Designing a minibinder against phosphoglycolate phosphatase

This site on phosphoglycolate phosphatase from Gammaproteobacteria poses a problem of mixed chemistry. Nonpolar side chains lie close to acidic, basic and amide groups, so a binder has to cover greasy surface while leaving polar groups with water or a suitable partner.

The target sequence is: MKGDIGMHPLLDGIRLVAFDLDGTLVDSVPDLAAAVDDALGDLEMPAPGERKVRDWVGNGSMVLIERALRDTQGRDADPELCRQAHDRFLVHYAQRPCSATRLYPGVREALDALRGTGRILVLVTNKPEAFIAPILEHFELGGHFSLCLGGDSLVRRKPDPLPLTHAAERFAVPPSSCLMVGDSRHDIAAGRAAGFRTLAVPYGYNHGEPVAASGPDGVVESLKELV

The starting minibinder, 79 residues long, is: MTLEEEADEALEKALREGTPETRKMLKAYLLAVRLGGSEETRERARVLIEVVKNGEDLRAVERELYELLEEIDRERRAQ

In silico complex, binder last:
Amino acid sequence: MKGDIGMHPLLDGIRLVAFDLDGTLVDSVPDLAAAVDDALGDLEMPAPGERKVRDWVGNGSMVLIERALRDTQGRDADPELCRQAHDRFLVHYAQRPCSATRLYPGVREALDALRGTGRILVLVTNKPEAFIAPILEHFELGGHFSLCLGGDSLVRRKPDPLPLTHAAERFAVPPSSCLMVGDSRHDIAAGRAAGFRTLAVPYGYNHGEPVAASGPDGVVESLKELV
Amino acid sequence: MTLEEEADEALEKALREGTPETRKMLKAYLLAVRLGGSEETRERARVLIEVVKNGEDLRAVERELYELLEEIDRERRAQ
Repeated sequence: MKGDIGMHPLLDGIRLVAFDLDGTLVDSVPDLAAAVDDALGDLEMPAPGERKVRDWVGNGSMVLIERALRDTQGRDADPELCRQAHDRFLVHYAQRPCSATRLYPGVREALDALRGTGRILVLVTNKPEAFIAPILEHFELGGHFSLCLGGDSLVRRKPDPLPLTHAAERFAVPPSSCLMVGDSRHDIAAGRAAGFRTLAVPYGYNHGEPVAASGPDGVVESLKELV
Repeated sequence: MTLEEEADEALEKALREGTPETRKMLKAYLLAVRLGGSEETRERARVLIEVVKNGEDLRAVERELYELLEEIDRERRAQ
């Protein structure tokens, strides 16, 4: 039975569910780290490696690169070096955005079940918009989302509420009937500022801090718990 | 070499060789340079990326691809 029977109480009255991508739906750090390592390698700098990169993900690709350069150089890099490294990163990542990226356990089941309830599903990520479609196509999830917004899709990105209020307005759903699902304090902040209900998962990337400390309305260990 | 110059080279190679590898590289550069463009330019890039991805004849959109890259280059220089 795919209706609302057995659904998590946080879904009561929810008509639209917004999901983060990296750290919520997919574990993308292996591919992001490979692209960071390759980008710095092009510039003859040491590769940071996956363990370090995991702490830098979530604020968009330029911030990821800025953190990598700061780590390697011991100081903030000048803007031109950041731009060069970011350009290299984008080319490398674009070639293999899904080579080692995987869905977290329970994600497909949750998305399938939520889709079956007639709820509107949207994707809201700080990842550049251009990379969303290849990843969703790889996992055969292209049909699940009614709207996908990347970090460059609008003039502001999470933790600003704009991407969430934009999505709510697009589908004429009041914010009080919307849920933001994410893995980081940026997701919780954006959701709260937009007037959305908030749900966090603890398995993603929150810079070494528990996401529960950001005060979400609920926490689940797997998205399967929603359905 | 700049990202824009590399994108131009990737386009020339894809037009000349037409292999899956040259198309994959062209697609990567189109995705990467798209981030610097205006909303109109990003939408035009989206359409052309589908042409490249789907294995369609690149010669049919050769002019559009060159015009897109020139426009993106101009926009990135102006920032």

At the start, the binder's second helix and the following loop lie against target L90, V91, A94, Q95, P128 and A130, while its other helices supply salt bridges. Each variant is built on and compared with the incumbent, the best design so far. Every gain, loss and neutral effect described here, like every structure, is a computational estimate rather than a measurement.

Up, down or flat: where does predicted binding go with L to I at binder position 31, A to E at 32 and R to Y at 42?

Result: Sharply down. In the incumbent, L31 and A32 of helix 2 cover target A94 and A130, and L90 and V91, respectively, while R42 of helix 3 grazes target D152. The variant has no reliable placement. Burying a glutamate against nonpolar residues could be costly, but the edits cannot be judged separately.

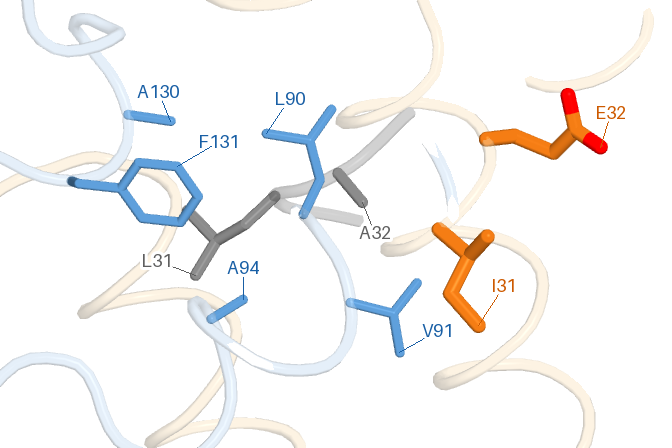
The edits L to I at 31 and A to E at 32 are overlaid on the earlier pose, with old side chains gray, new ones orange and target L90, V91, A94, A130 and F131 blue. Each close-up shows one of several predicted models, with close polar atoms joined by dashes; the discussion ignores those that don't recur across predictions.

Are E to W at position 6, K to Y at 24 and L to W at 35 likely to help or hurt the interaction?

Result: They are predicted to hurt it badly. Beforehand, binder E6 in helix 1 pairs with target R88, K24 in helix 2 brushes target Q95, and loop residue L35 rests on target L90 and P128. No convincing complex emerges afterward, perhaps because of the lost charge or the added aromatic bulk.

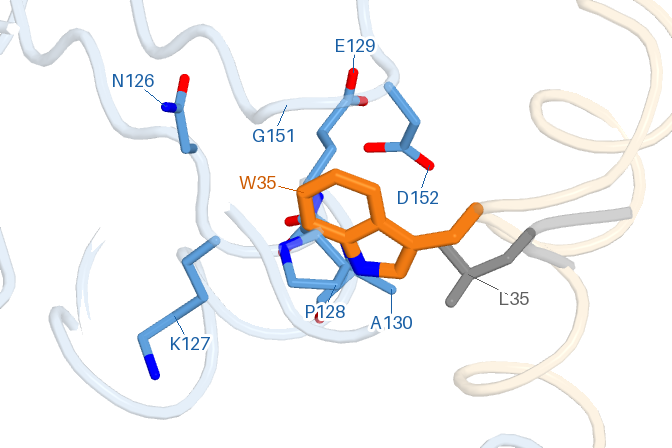
The edit L to W at 35 is overlaid on the earlier pose near target P128, E129, A130 and D152.

Should A to I at position 28, Y to M at 29 and G to M at 37 go into an affinity-maturation round?

Result: No; together they greatly undermine predicted binding. In helix 2 of the incumbent, A28 sits against target A94 and Q95, and Y29 against target V91. Loop residue G37 has no lasting partner. The variant cannot be placed with confidence, so crowding at 28 and loss of the ring at 29 remain only possible causes.

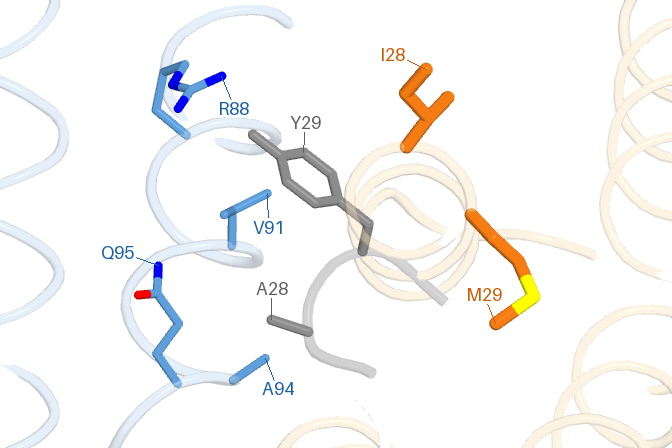
The edits A to I at 28 and Y to M at 29 are overlaid on the earlier pose beside target R88, V91, A94 and Q95.

Would leaving Y to L at position 29 off the panel mean missing a better binder?

Result: No; predicted binding declines steeply. The binder's tyrosine lies on target V91, and with leucine there is no dependable bound arrangement. Leucine is nonpolar but shorter and branched, which suggests that greasiness alone cannot replace the flat ring.

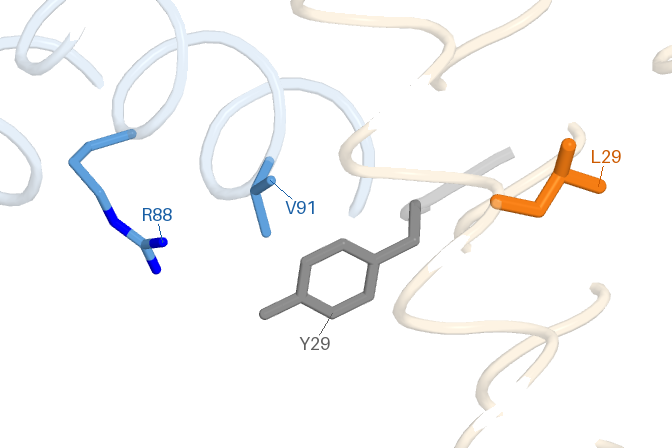
The edit Y to L at 29 is overlaid on the earlier pose beside target R88 and V91.

Does the variant with Y to D at position 29 hold the target more tightly?

Result: Seemingly not; its modelled grip loosens greatly. The ring that covers target V91 gives way to a small carboxylate, and the binder's placement becomes uncertain. Aspartate probably covers valine poorly and is costly to remove from water.

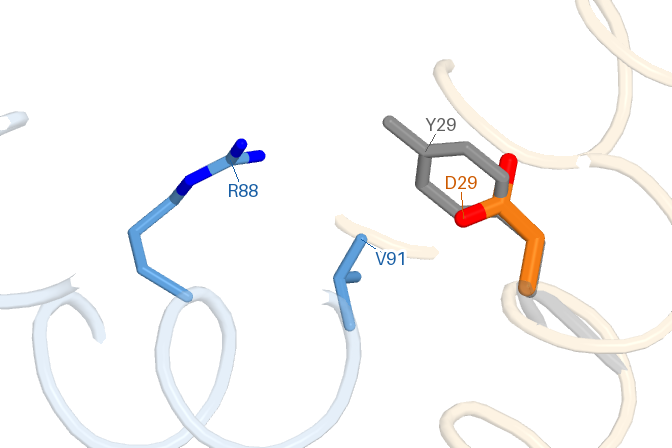
The edit Y to D at 29 is shown with target R88 and V91.

Tighter or looser binding after E to K at position 50?

Result: Neither, really, by prediction, and the starting design remains the incumbent. This helix 3 position makes no sustained target contact with either side chain, which may explain why reversing its charge matters so little.

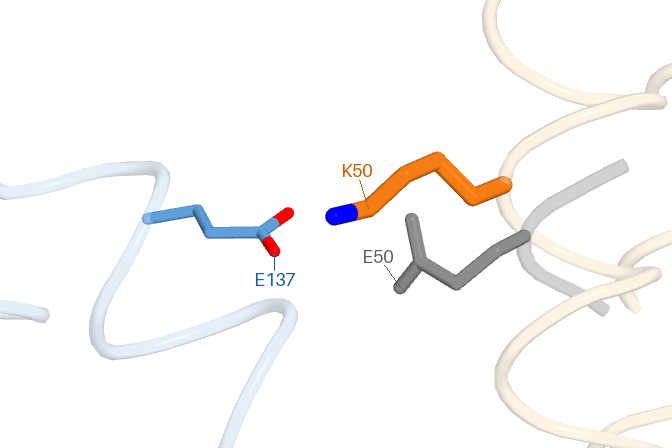
The edit E to K at 50 is shown with target E137.

Up, down or flat: how does R to N at position 34 affect predicted binding?

Result: Up, and N34 is carried forward. Both side chains, at the end of helix 2, only skim target A130. The new contacts arise elsewhere: the backbone of binder G36 hydrogen-bonds to target D152, and binder R42 forms a salt bridge with target E129. The shorter, neutral residue may let the neighboring loop and helix settle differently.

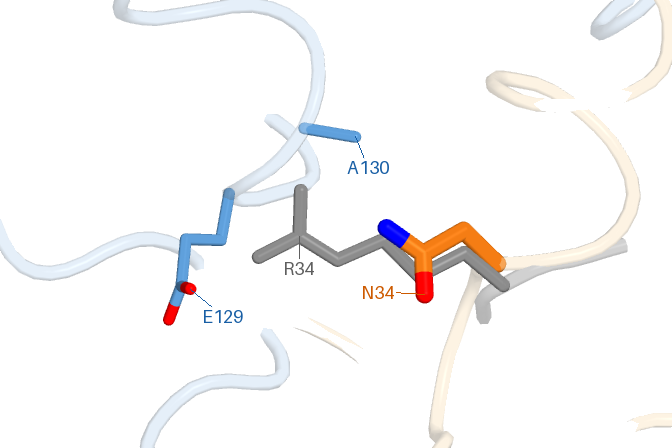
The edit R to N at 34 is shown with target E129 and A130.

Is the interaction likely to benefit or suffer from Y to H at position 29, A to M at 32 and K to Y at 53?

Result: It is expected to suffer greatly. The incumbent's Y29 and A32 together cover target V91 and L90, and K53 in helix 3 pairs with target E137. The variant alters that packing, removes the charge and yields no trustworthy pose. Any of these edits could contribute.

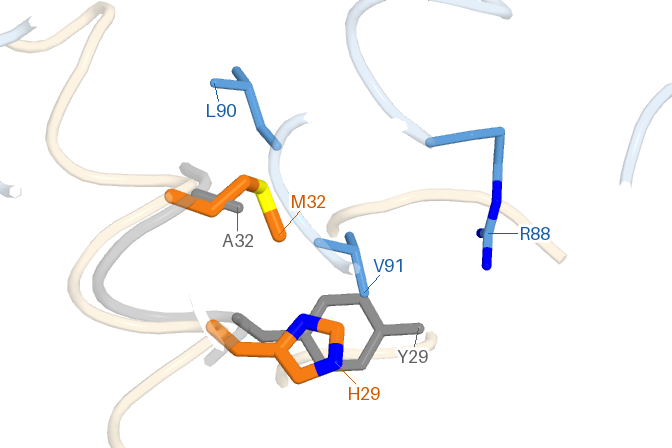
The edits A to M at 32 and Y to H at 29 are shown with target R88, L90 and V91.

Does L to V at position 35 belong in an affinity-maturation round?

Result: Yes; it boosts predicted binding greatly, and V35 joins N34 in the incumbent. This loop position keeps target L90 and P128 as partners but trades D152 for F131, a better chemical match for a nonpolar side chain. Binder R42 also gains a hydrogen bond to the backbone of target D152, possibly because compact valine leaves it room.

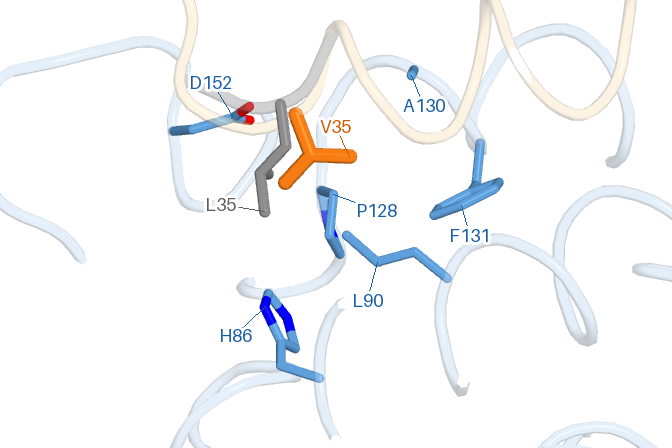
The edit L to V at 35 is shown with target L90, P128, F131 and D152.

Would a panel without the variant combining K to A at position 24, M to F at 25 and K to D at 27 miss a better binder?

Result: No; predicted binding declines. Within helix 2, A24 loses the lysine's faint contact with target Q95, and F25 only grazes that glutamine where M25 lies against it. Position 27 has no regular partner either way. Flexible methionine may fit better than a rigid ring, although the changed charges could also matter.

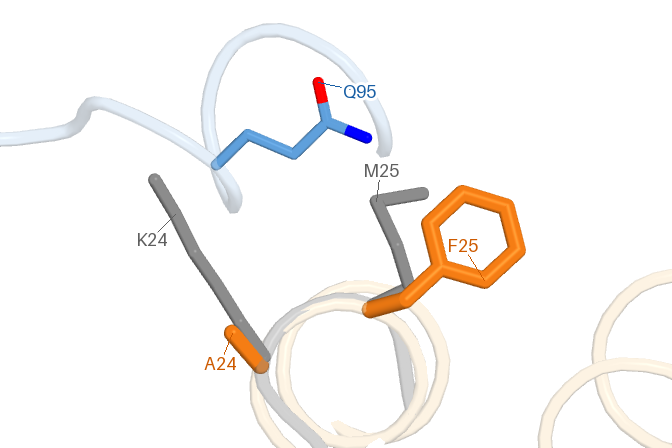
The edits M to F at 25 and K to A at 24 are shown with target Q95.

With N34 and V35 in place, does Y to L at position 29 give a tighter hold?

Result: Seemingly not; the computed hold is far weaker. Without tyrosine against target V91, the binder again finds no well-defined position. The gains around the loop apparently cannot make up for the ring.

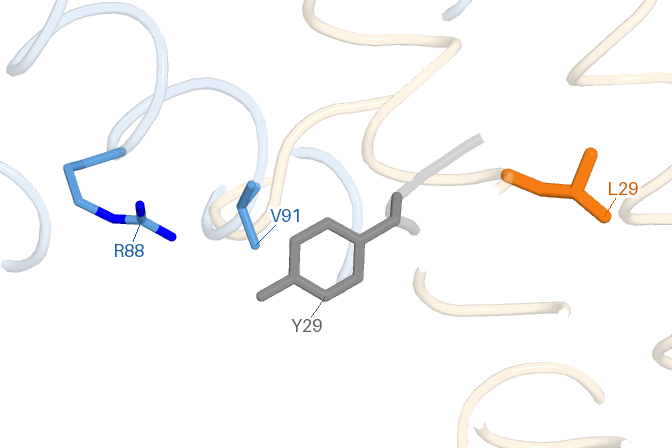
The edit Y to L at 29 is laid onto the incumbent's pose near target R88 and V91.

Tighter or looser after L to N at position 3?

Result: Much looser, as modelled. Binder L3 in helix 1 leans on target D87, whereas the asparagine variant has no credible docked position. Although its partner is charged, leucine may supply a close fit, or support for helix 1, that a small amide lacks.

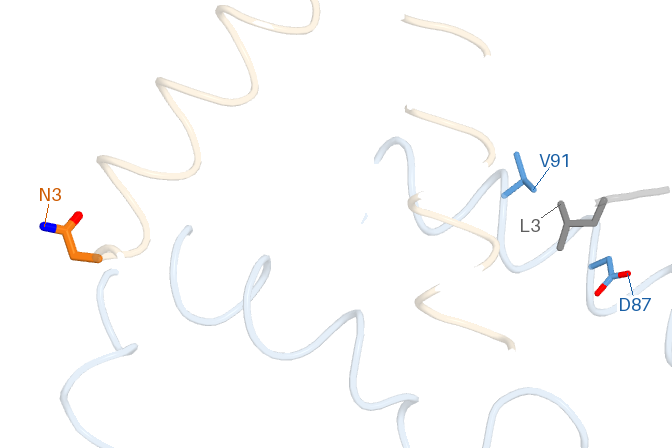
The edit L to N at 3 is laid onto the incumbent's pose near target D87 and V91.

Up, down or flat: what does L to D at position 3 do to predicted binding?

Result: Far down. Leucine's contact with target D87 again gives way to an uncertain placement. Repulsion between the aspartates is plausible, but neutral asparagine also fares badly, so loss of nonpolar packing is the simpler shared explanation.

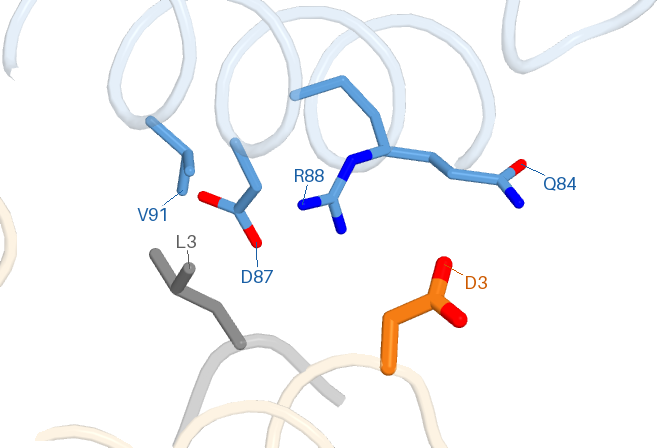
The edit L to D at 3 is laid onto the incumbent's pose near target Q84, D87, R88 and V91.

Is A to M at position 32 likely to help or harm the interaction?

Result: It is predicted to do severe harm. Methionine meets target L90 and V91 just as alanine does, so the contacts alone do not explain the loss. Helix 2 may approach too closely here to accommodate a long side chain comfortably.

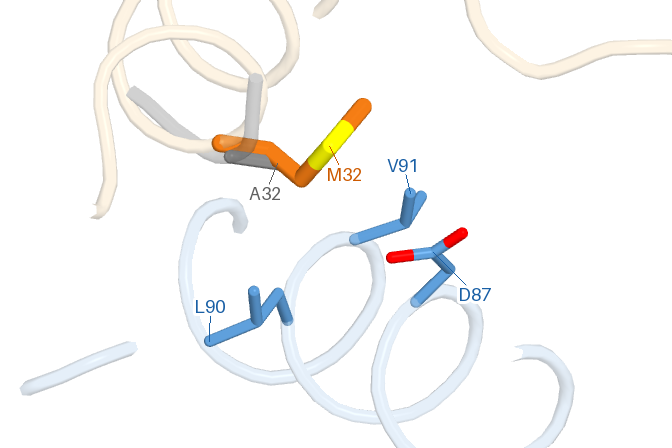
The edit A to M at 32 is shown with target D87, L90 and V91.

Should affinity maturation take up A to S at position 28, V to M at 35 and K to R at 53?

Result: No; computed binding falls a long way. Binder S28 keeps target A94 but loses Q95. M35 keeps target L90 and P128, exchanging F131 for H86 and D152, while R53 preserves the salt bridge to target E137. Methionine resembles the earlier leucine in reaching D152, hinting that length is unhelpful at 35, though that edit is not isolated.

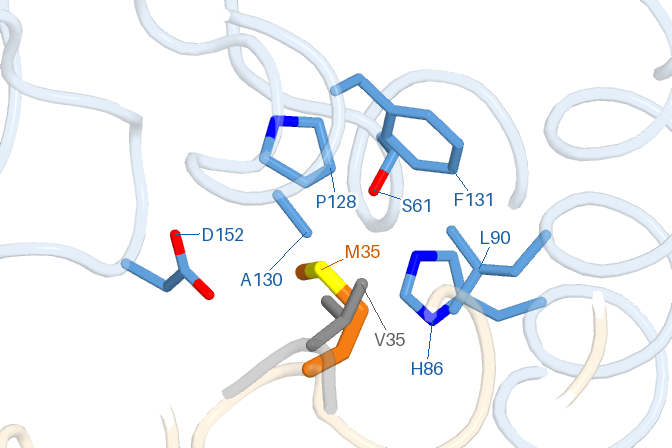
The edit V to M at 35 is shown with target H86, L90, P128, F131 and D152.

Would omitting R to K at position 46 mean missing a better binder?

Result: No; it is predicted to bind about the same, so R46 stays. Unlike the arginine, lysine in this helix 3 position rests on target E129 and forms a salt bridge with it. Binder L3 also picks up target V91. However, binder E43 now approaches target E129, and their repulsion may offset the gains.

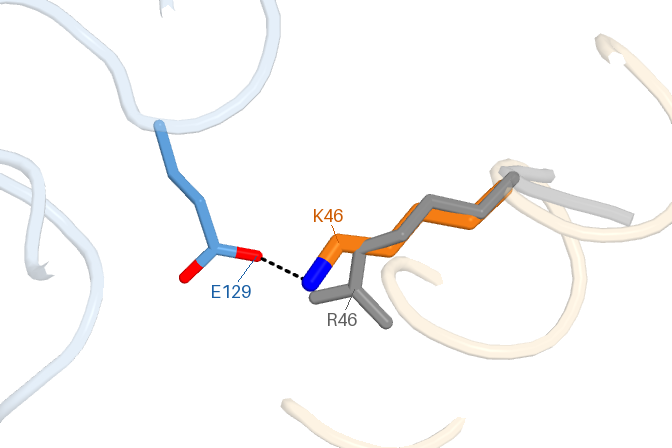
The edit R to K at 46 is shown with target E129.

Does the variant with E to V at position 4, L to M at 31 and G to M at 37 grip more tightly?

Result: Seemingly yes; predicted binding improves, and all three edits enter the incumbent. Position 31 keeps target A94 and shifts from A130 to F131, whose aromatic ring can pack well with methionine. Position 4 in helix 1 and position 37 in the loop lack persistent target contacts before and after. This variant alone cannot assign the credit.

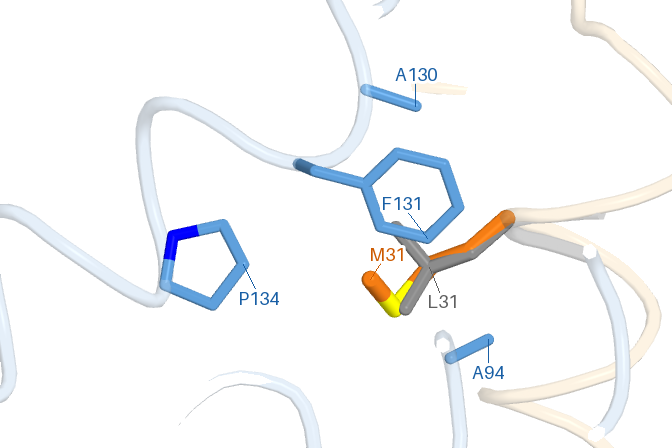
The edit L to M at 31 is shown with target A94, A130, F131 and P134.

Tighter or looser after M to L at position 31?

Result: Neither, really, as computed, so M31 stays. Leucine retains target A94 and meets A130 and P134 in place of F131. Either side chain appears to serve, suggesting that the preceding gain owes something to V4, M37 or both, for reasons the contacts do not reveal.

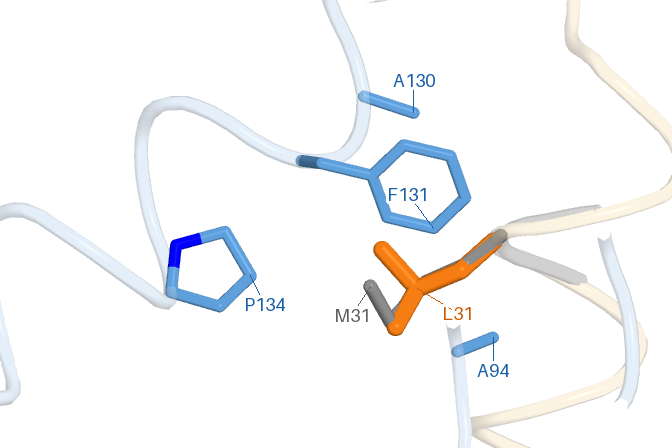
The edit M to L at 31 is shown with target A94, A130, F131 and P134.

The best design overall carries V4, M31, N34, V35 and M37. It has a confidently modelled interface and is predicted to bind far better than the start.

Its sequence is: MTLVEEADEALEKALREGTPETRKMLKAYLMAVNVGMSEETRERARVLIEVVKNGEDLRAVERELYELLEEIDRERRAQ

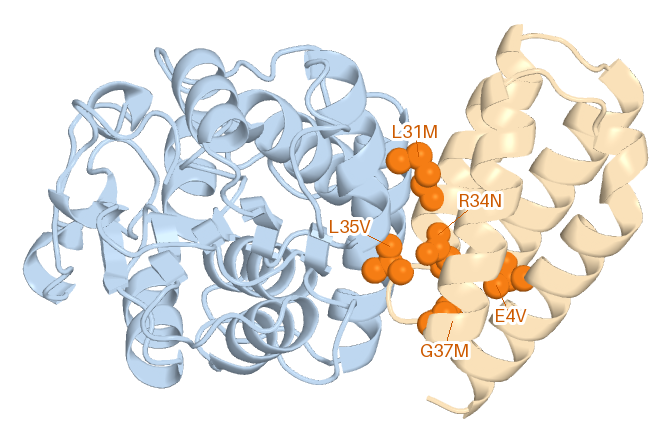
The whole final complex shows the target in pale blue and the binder in pale orange, with side chains that differ from the start as orange spheres.

Against this target, the predictions favor a closely fitted, largely nonpolar face on binder helix 2. That means tyrosine at 29 on target V91, small alanine at 32 against target L90 and V91, and methionine or leucine at 31 on target A94. Binder M25 and A28 cover target Q95 and seem worth keeping, though they are changed only alongside other edits. Beyond that helix, leucine is favored at 3 against target D87, and compact valine at 35 against target L90 and P128.

Polar contacts surround this face. Asparagine is favored over arginine at 34, and in the best design binder G36 hydrogen-bonds through its backbone to target D152, while binder R42 pairs with target E129 and bonds to the backbone of D152 and S153. Binder K53 and R76 offer positive charges to target E137 and D87, although R76 also lies near the like-charged target R83. The predictions argue against small polar residues at 3, giving up the ring at 29, bulk at 32 and longer side chains at 35, and against counting on an added salt bridge without checking the charges around it.